Mutations in a minibinder designed against ferrous iron transport protein A

A small protein surface that mixes nonpolar and charged groups poses an awkward chemical problem: a binder must shield the former from water without burying the latter unpaired. The site considered here, on ferrous iron transport protein A from Oscillospiraceae, combined a loop containing proline and phenylalanine, adjacent strands, and nearby arginines and an aspartate. All structures were predicted, and every binding outcome was computed from them rather than measured.

Target sequence: MITTADRLAPGESGYIEKLLVSGARRSRLLDLGLTPGALLTAGVSSPFGDPVTVTVRGCTVGLRRSQAKSIRLAVRK

Starting binder sequence: GPPEIAAVRDGDHVVIFARLARDDDKPPDEVEVSMTIKGLNKKDDVKVDGKYPVDNDDDDIEAVFKVPVDKDFDPDKAEYTFTVQ

Modelled complex:
Amino acid sequence: MITTADRLAPGESGYIEKLLVSGARRSRLLDLGLTPGALLTAGVSSPFGDPVTVTVRGCTVGLRRSQAKSIRLAVRK
Amino acid sequence: GPPEIAAVRDGDHVVIFARLARDDDKPPDEVEVSMTIKGLNKKDDVKVDGKYPVDNDDDDIEAVFKVPVDKDFDPDKAEYTFTVQ
């Protein structure tokens, strides 16, 4: 199944299939460790609406939902 | 205005969210931030430092801190102070 990181429920995981942005926005995601092939796990989300948290390579980072929408995931059923 | 702070327990950690409205006068590319937690342990306050990149679009500062806690820790009884340099 293909989805995006903003749509995962807390505790759900998927492999990063593609980053849907380019240029500086893409480079920023790569600098955070959000690389194609990495396993991404959704964490708890802010009660303020943004950010959501994701864990990749053991590191937890906060993403705005707009950033999380740009991370396409492959999720096994 | 003052920062908004919320803490949510996530297993062995507390995840602390801080939101602060930005002043729009020429922000730096990156700000230093810290979270001070009173009540995490009996002896001392705990301070966690970080850097928050201030990029395009007049977005608020929305920082996230993830801190290990023991099973007796209650996030609602601790005190949190968010500082931006």
């Amino acid at each position: 199944m293909i989805t995006t990181a903003d749509r995962l429920a807390p505790g759900e995981s998927g492999y990063i299939e593609k980053l849907l942005v380019s240029g500086a926005r893409r480079s920023r995601l790569l600098d955070l460790g959000l690389t194609p092939g990495a396993l991404l796990t959704a964490g708890v989300s802010s009660p303020f609406g943004d950010p959501v948290t994701v864990t990749v390579r053991g590191c937890t980072v906060g993403l705005r939902r707009s950033q999380a929408k740009s991370i396409r995931l492959a999720v096994r059923k | 205005g003052p920062p908004e702070i919320a803490a949510v327990r996530d297993g062995d950690h507390v995840v602390i969210f801080a939101r602060l409205a930005r002043d729009d006068d020429k922000p730096p590319d990156e700000v230093e931030v810290s979270m001070t937690i009173k009540g995490l342990n009996k002896k001392d306050d705990v301070k966690v430092d970080g850097k928050y990149p201030v990029d395009n679009d007049d977005d608020d500062i929305e920082a996230v801190f993830k801190v290990p806690v023991d099973k007796d820790f209650d996030p609602d009884k601790a005190e949190y102070t968010f500082t931006v340099q």

In the starting model of the 85-residue binder, its first two strands lay against target V44 and the following loop, with binder F17 at the center. Binder Y52, D59, D60 and E62 gathered around target R64. Each candidate was made from the running best, initially this design, and compared with it. Mutations always refer to the binder.

Candidate 1 carried Y52P, replacing a loop tyrosine that hydrogen-bonded to target R64. According to the prediction, it bound better than the starting design, and it became the running best. The proline made no persistent target contact, but binder V8 reached target P47 and binder N56 met target R64. Binder D60 lost its backbone hydrogen bond to that arginine, while binder E62 no longer lay close to the like charge of target D50. Proline restricts the backbone, so a more favorable loop shape may have been responsible.

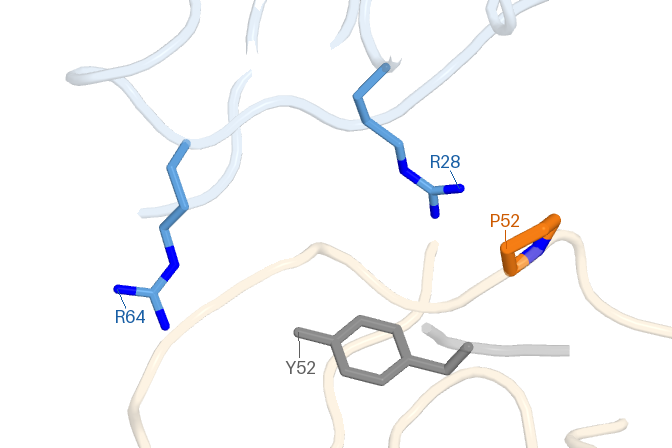
Y52P is shown with target R28 and R64, with the old side chain in gray, the new one in orange and target residues in blue. Dashes in these pictures mark polar contacts in a single prediction; some don't hold up in repeat predictions, and the text doesn't count them.

Candidate 2 carried N56Q, lengthening a loop asparagine that rested against target R64. Introducing it gave looser predicted binding, and it was dropped. The glutamine had no lasting contact with the target, suggesting that an extra methylene put the amide out of position.

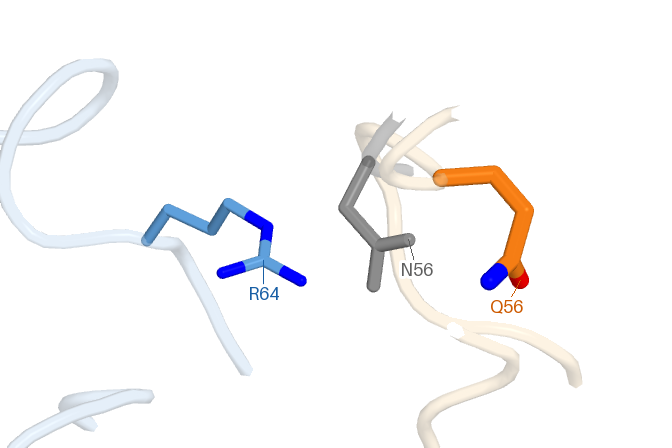
N56Q is shown with target R64.

Candidate 3 carried R19Y in the second strand. The arginine had hydrogen-bonded to the backbone of target F48 in the starting model, although it had no consistent contact in the running best. The likely result was much worse binding, and R19 was retained. No reliable arrangement of the complex emerged, so new contacts could not be assessed. A rigid ring may have been a poor substitute for a long, flexible hydrogen-bond donor.

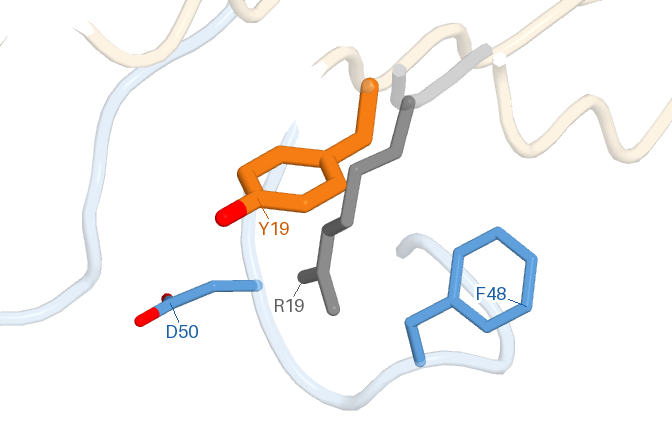
R19Y is shown with target F48 and D50.

Candidate 4 carried P52L, at the loop proline that made no persistent target contact. In this binder the mutation severely impaired predicted binding, and the proline stayed. The model could not place the binder with confidence. Loss of backbone restraint was a plausible cause, though the contacts did not explain why leucine fared so badly where tyrosine had allowed a defined interface.

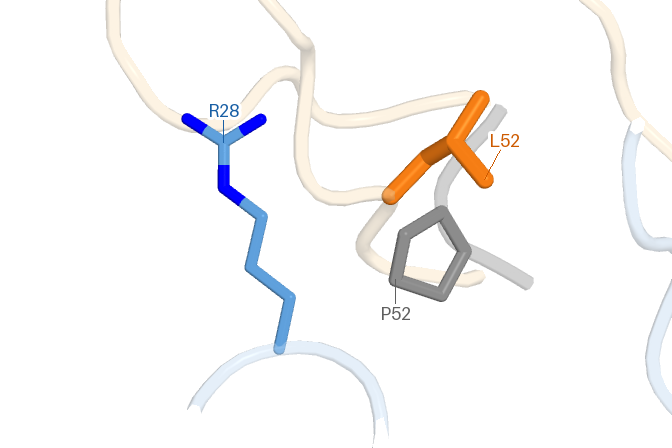
P52L is shown with target R28.

Candidate 5 carried K51L, replacing a loop lysine that did not regularly touch the target. The variant was predicted to bind better and became the running best. Binder L51 lay against target T60, and binder P52 now touched target V61. Leucine probably suited this strand because it could cover the threonine's methyl group without bringing a charge into the interface.

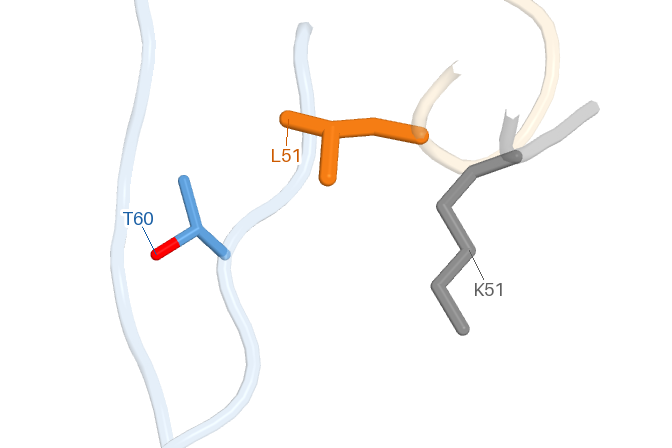
K51L is shown with target T60.

Candidate 6 carried N56Q on this new background, where the asparagine only grazed target R64. Its introduction loosened modelled binding, and N56 was kept. The glutamine also just brushed the arginine. Binder D57 gained a salt bridge to target R64, but binder E62 came close to target D50 again, and that repulsion may have offset the new ion pair.

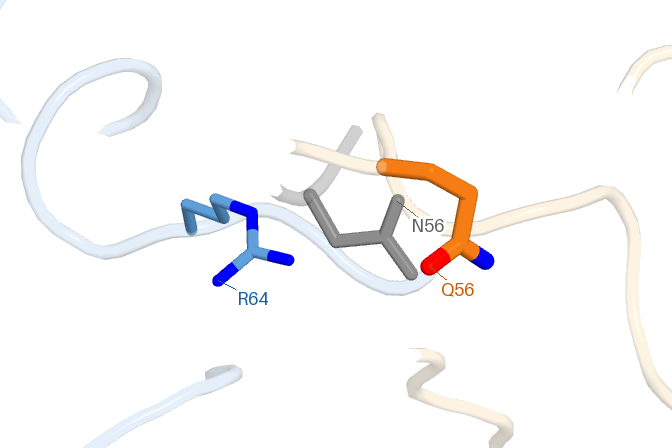
N56Q is shown with target R64.

Candidate 7 carried F17L in the second strand, where the phenylalanine touched target V44, S45, S46, P47, F48, P51 and T53. The expected outcome was far worse binding, and the mutation was rejected. Leucine kept the contacts with target V44, S45, S46 and P51 but did not reach P47, F48 or T53. Elsewhere, binder P52 lost target V61, binder V54 lost target P51, and binder E62 approached target D50 and R64. The broad aromatic face apparently filled the bend of the target loop in a way that a smaller, branched side chain could not.

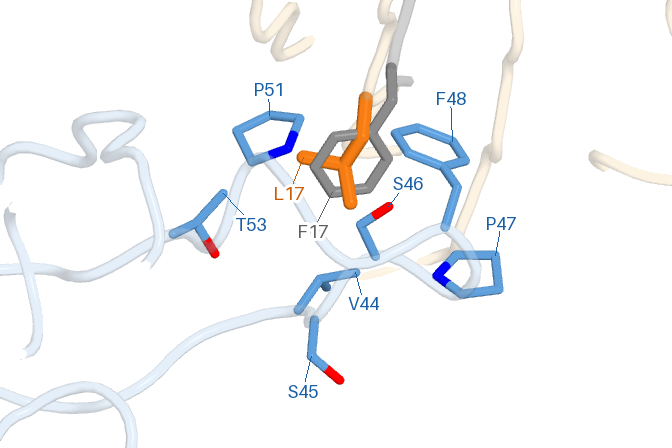
F17L is shown with target V44, S45, S46, P47, F48, P51 and T53.

Candidate 8 carried D24T+N41G+P53V+N56Q, all in loops. Of the old residues, only N56 reached the target, lightly touching R64. Together the mutations improved predicted binding, and all were carried into the running best. Binder T24 and G41 formed no regular contacts, and Q56 remained marginal, but V53 settled against target P51 and G62. The backbones of binder P52 and V54 both hydrogen-bonded to the backbone of target G62. Binder V54 shifted from side-on contact with target P51 and G62 to L63, and binder D55 lost a salt bridge to target R28. Removing the proline at position 53 may have let the loop pair with the target strand, but the gain could not be assigned to any single mutation.

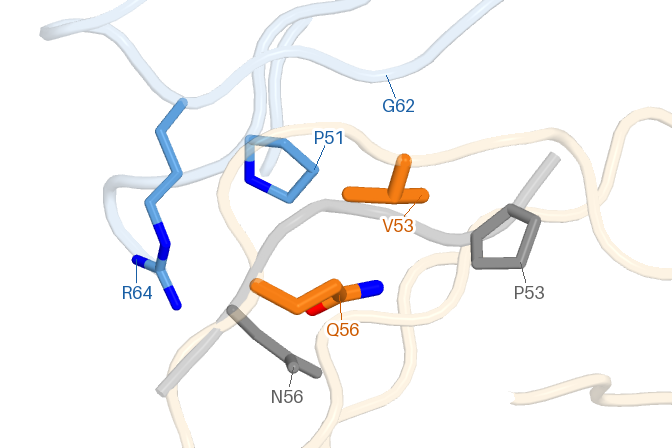
P53V and N56Q are shown with target P51, G62 and R64.

Candidate 9 carried T83N, at a sixth-strand position outside the interface. According to the prediction, it bound about as well as the running best, which was left unchanged. Asparagine did not engage the target either, consistent with a neutral exchange of small polar residues.

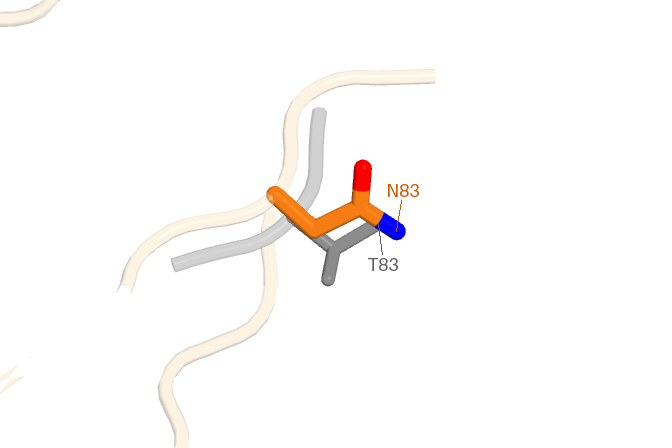
T83N is shown, with no target residue close enough to draw.

Candidate 10 carried D59K, reversing the charge of a loop aspartate that had no stable target contact at this stage. With it, computed binding held roughly steady, and it was not adopted. The lysine found no partner, which probably explained the tolerance. Contacts of binder F17 with target F48 and of binder V53 with target P51 disappeared at little apparent cost.

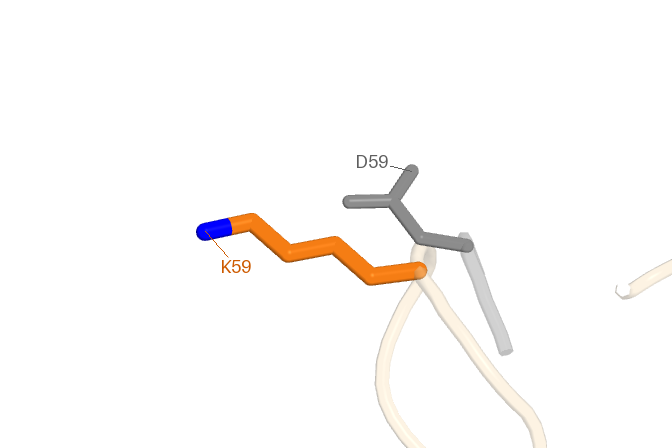
D59K is shown, with no target residue close enough to draw.

Candidate 11 carried E4F in the first strand, where the glutamate lay against target F48. The likely result was worse binding, so E4 stayed. The new ring also touched target F48, but binder F17 lost target P47 and F48, and binder R19 lost its hydrogen bond to the F48 backbone. The added bulk seemed to disturb its neighbors' hold on the loop, outweighing any benefit from aromatic contact.

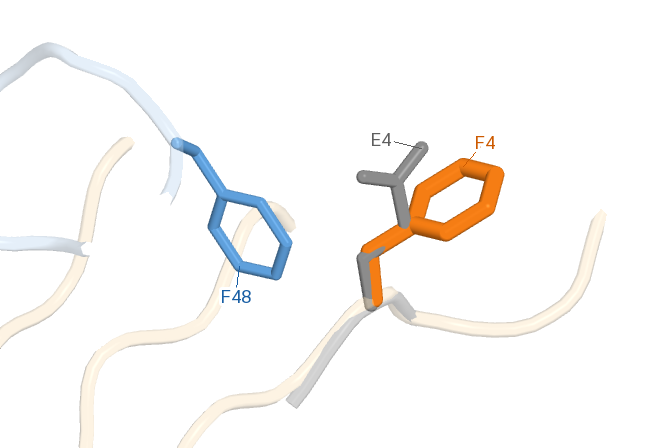
E4F is shown with target F48.

Candidate 12 carried D45A, at a loop aspartate with no sustained target contact. The mutation had essentially no effect on predicted binding and was not kept. Alanine likewise stayed out of the interface, suggesting that this charge mattered little to recognition.

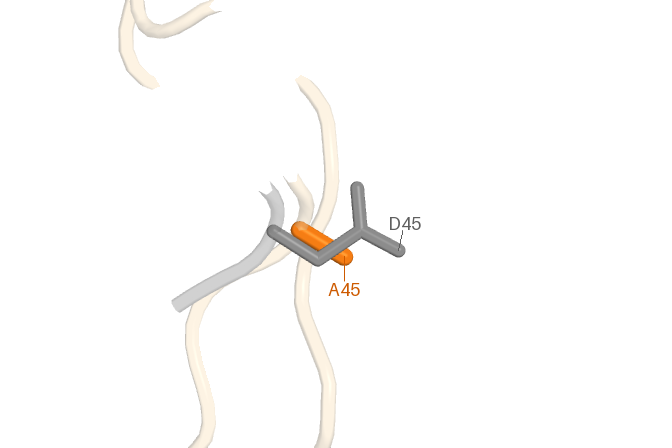
D45A is shown, with no target residue close enough to draw.

Candidate 13 carried Q56N, returning the glutamine that skimmed target R64 to asparagine. This variant was predicted to bind better and became the running best. Binder N56 rested against target R64, binder D55 traded its backbone hydrogen bond to that arginine for a salt bridge, and binder D29 touched target R28. The gain came even though binder R22 approached the like charge of target R64, binder F17 lost target F48, and binder V53 lost target P51. Asparagine had thus been favored in every direct comparison, probably because the shorter amide fitted better beside the arginine. Candidate 8 had evidently improved in spite of N56Q.

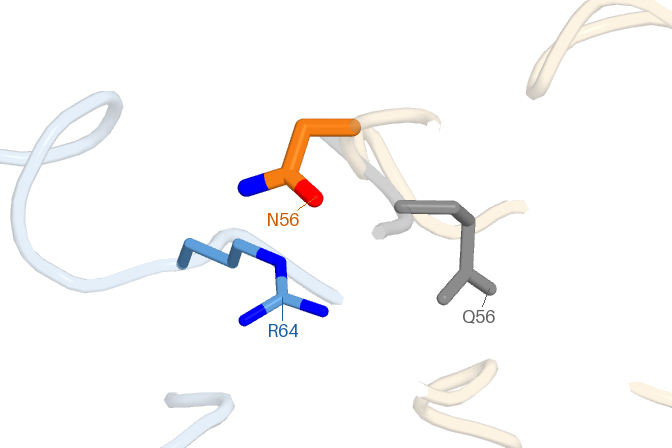
Q56N is shown with target R64.

Candidate 14 carried V8I, enlarging a first-strand valine that touched target V44 and P47. Introducing it loosened predicted binding, and valine was retained. Isoleucine kept target V44 but lost P47, and binder E62 lost its close contact with target D50 and R64. A hydrogen bond from binder K66 to target T60 and relief of the repulsion at binder R22 did not compensate. The extra carbon may have shifted a closely fitted sheet.

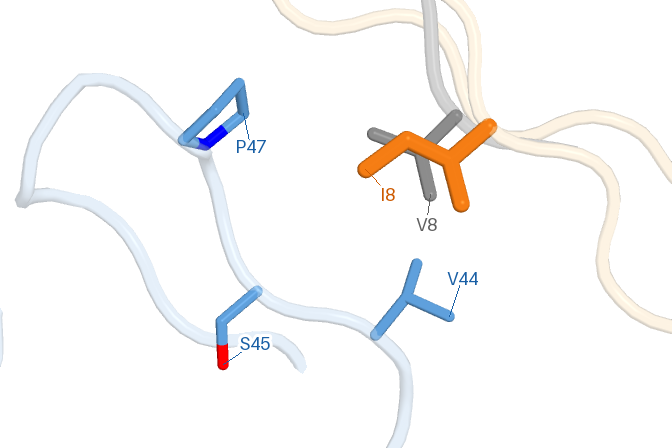
V8I is shown with target V44, S45 and P47.

Candidate 15 carried R9S+F17V+R19L+L51K. Beforehand, binder R9 grazed target V44, F17 spanned target V44 through P47 along with P51 and T53, R19 touched target F48 and hydrogen-bonded to its backbone, and L51 covered target T60. The expected outcome was far worse binding, and none of the mutations was kept. The prediction yielded no dependable binding geometry. Earlier candidates made the changes at positions 17, 19 and 51 plausible causes, but their shares could not be separated.

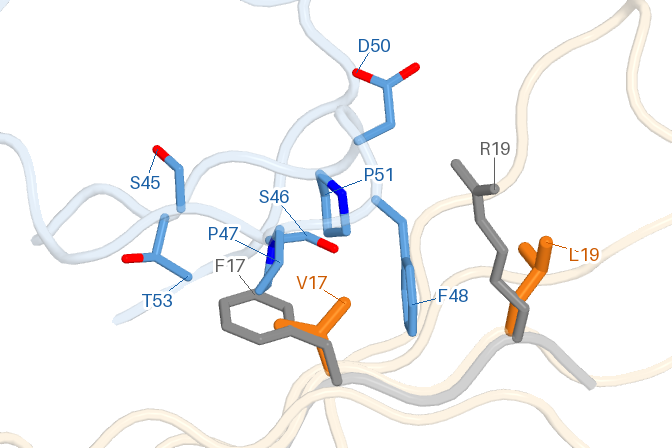
F17V and R19L are shown with target S45, S46, P47, F48, D50, P51 and T53, with the variant laid onto the earlier design's pose.

Candidate 16 carried R19K, replacing the arginine that lay against target F48 and hydrogen-bonded to its backbone. The mutation impaired modelled binding and was discarded. Lysine still touched F48 but lacked the hydrogen bond, and binder N56 lost target R64. Since charge was conserved, the reach and hydrogen-bonding geometry of the guanidinium group probably mattered, consistent with the result for tyrosine.

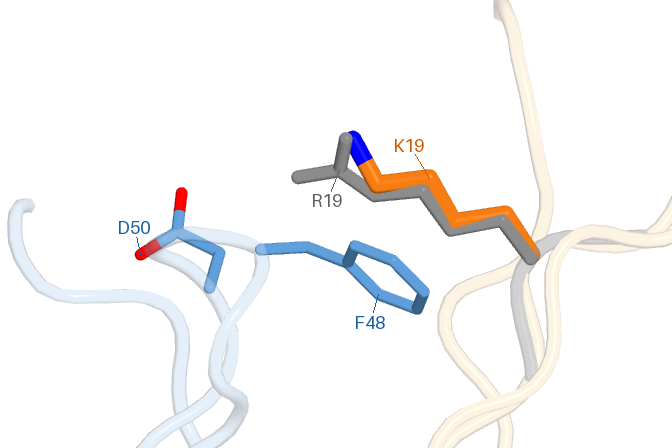
R19K is shown with target F48 and D50.

The overall best design was candidate 13, which differed from the start by D24T+N41G+K51L+Y52P+P53V. It had a confidently modelled interface and was predicted to bind far better than the starting design.

Final binder sequence: GPPEIAAVRDGDHVVIFARLARDTDKPPDEVEVSMTIKGLGKKDDVKVDGLPVVDNDDDDIEAVFKVPVDKDFDPDKAEYTFTVQ

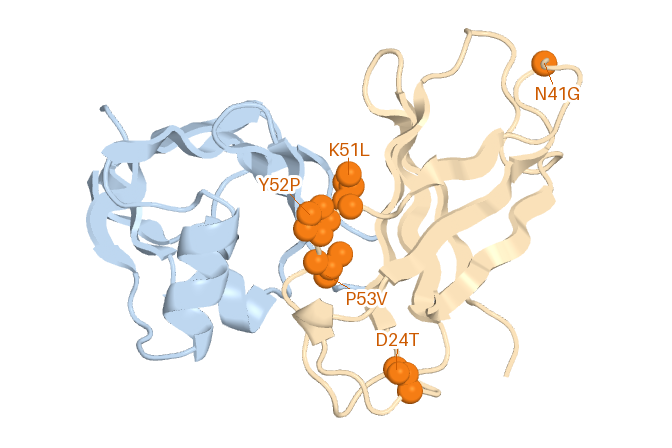
The final complex is shown with the target in pale blue, the binder in pale orange and the side chains that differ from the start as orange spheres.

Across target V44 and the following loop, the predictions favored an aromatic ring at binder position 17, arginine at 19 to reach the backbone of target F48, and a compact valine at 8. Along target T60 to L63, they favored leucine at binder position 51 and proline at 52, in a loop able to pair with the backbone of target G62; valine at 53 accompanied that pairing but was never tested alone. Beside target R64, they favored the short amide of binder N56. Binder D55, D59 and E62 formed salt bridges to that arginine in the final model, although D59 had been replaceable on an earlier background. The changes to avoid, by these predictions, were shrinking binder F17, replacing R19 or P52, and adding bulk at positions 4, 8 or 56.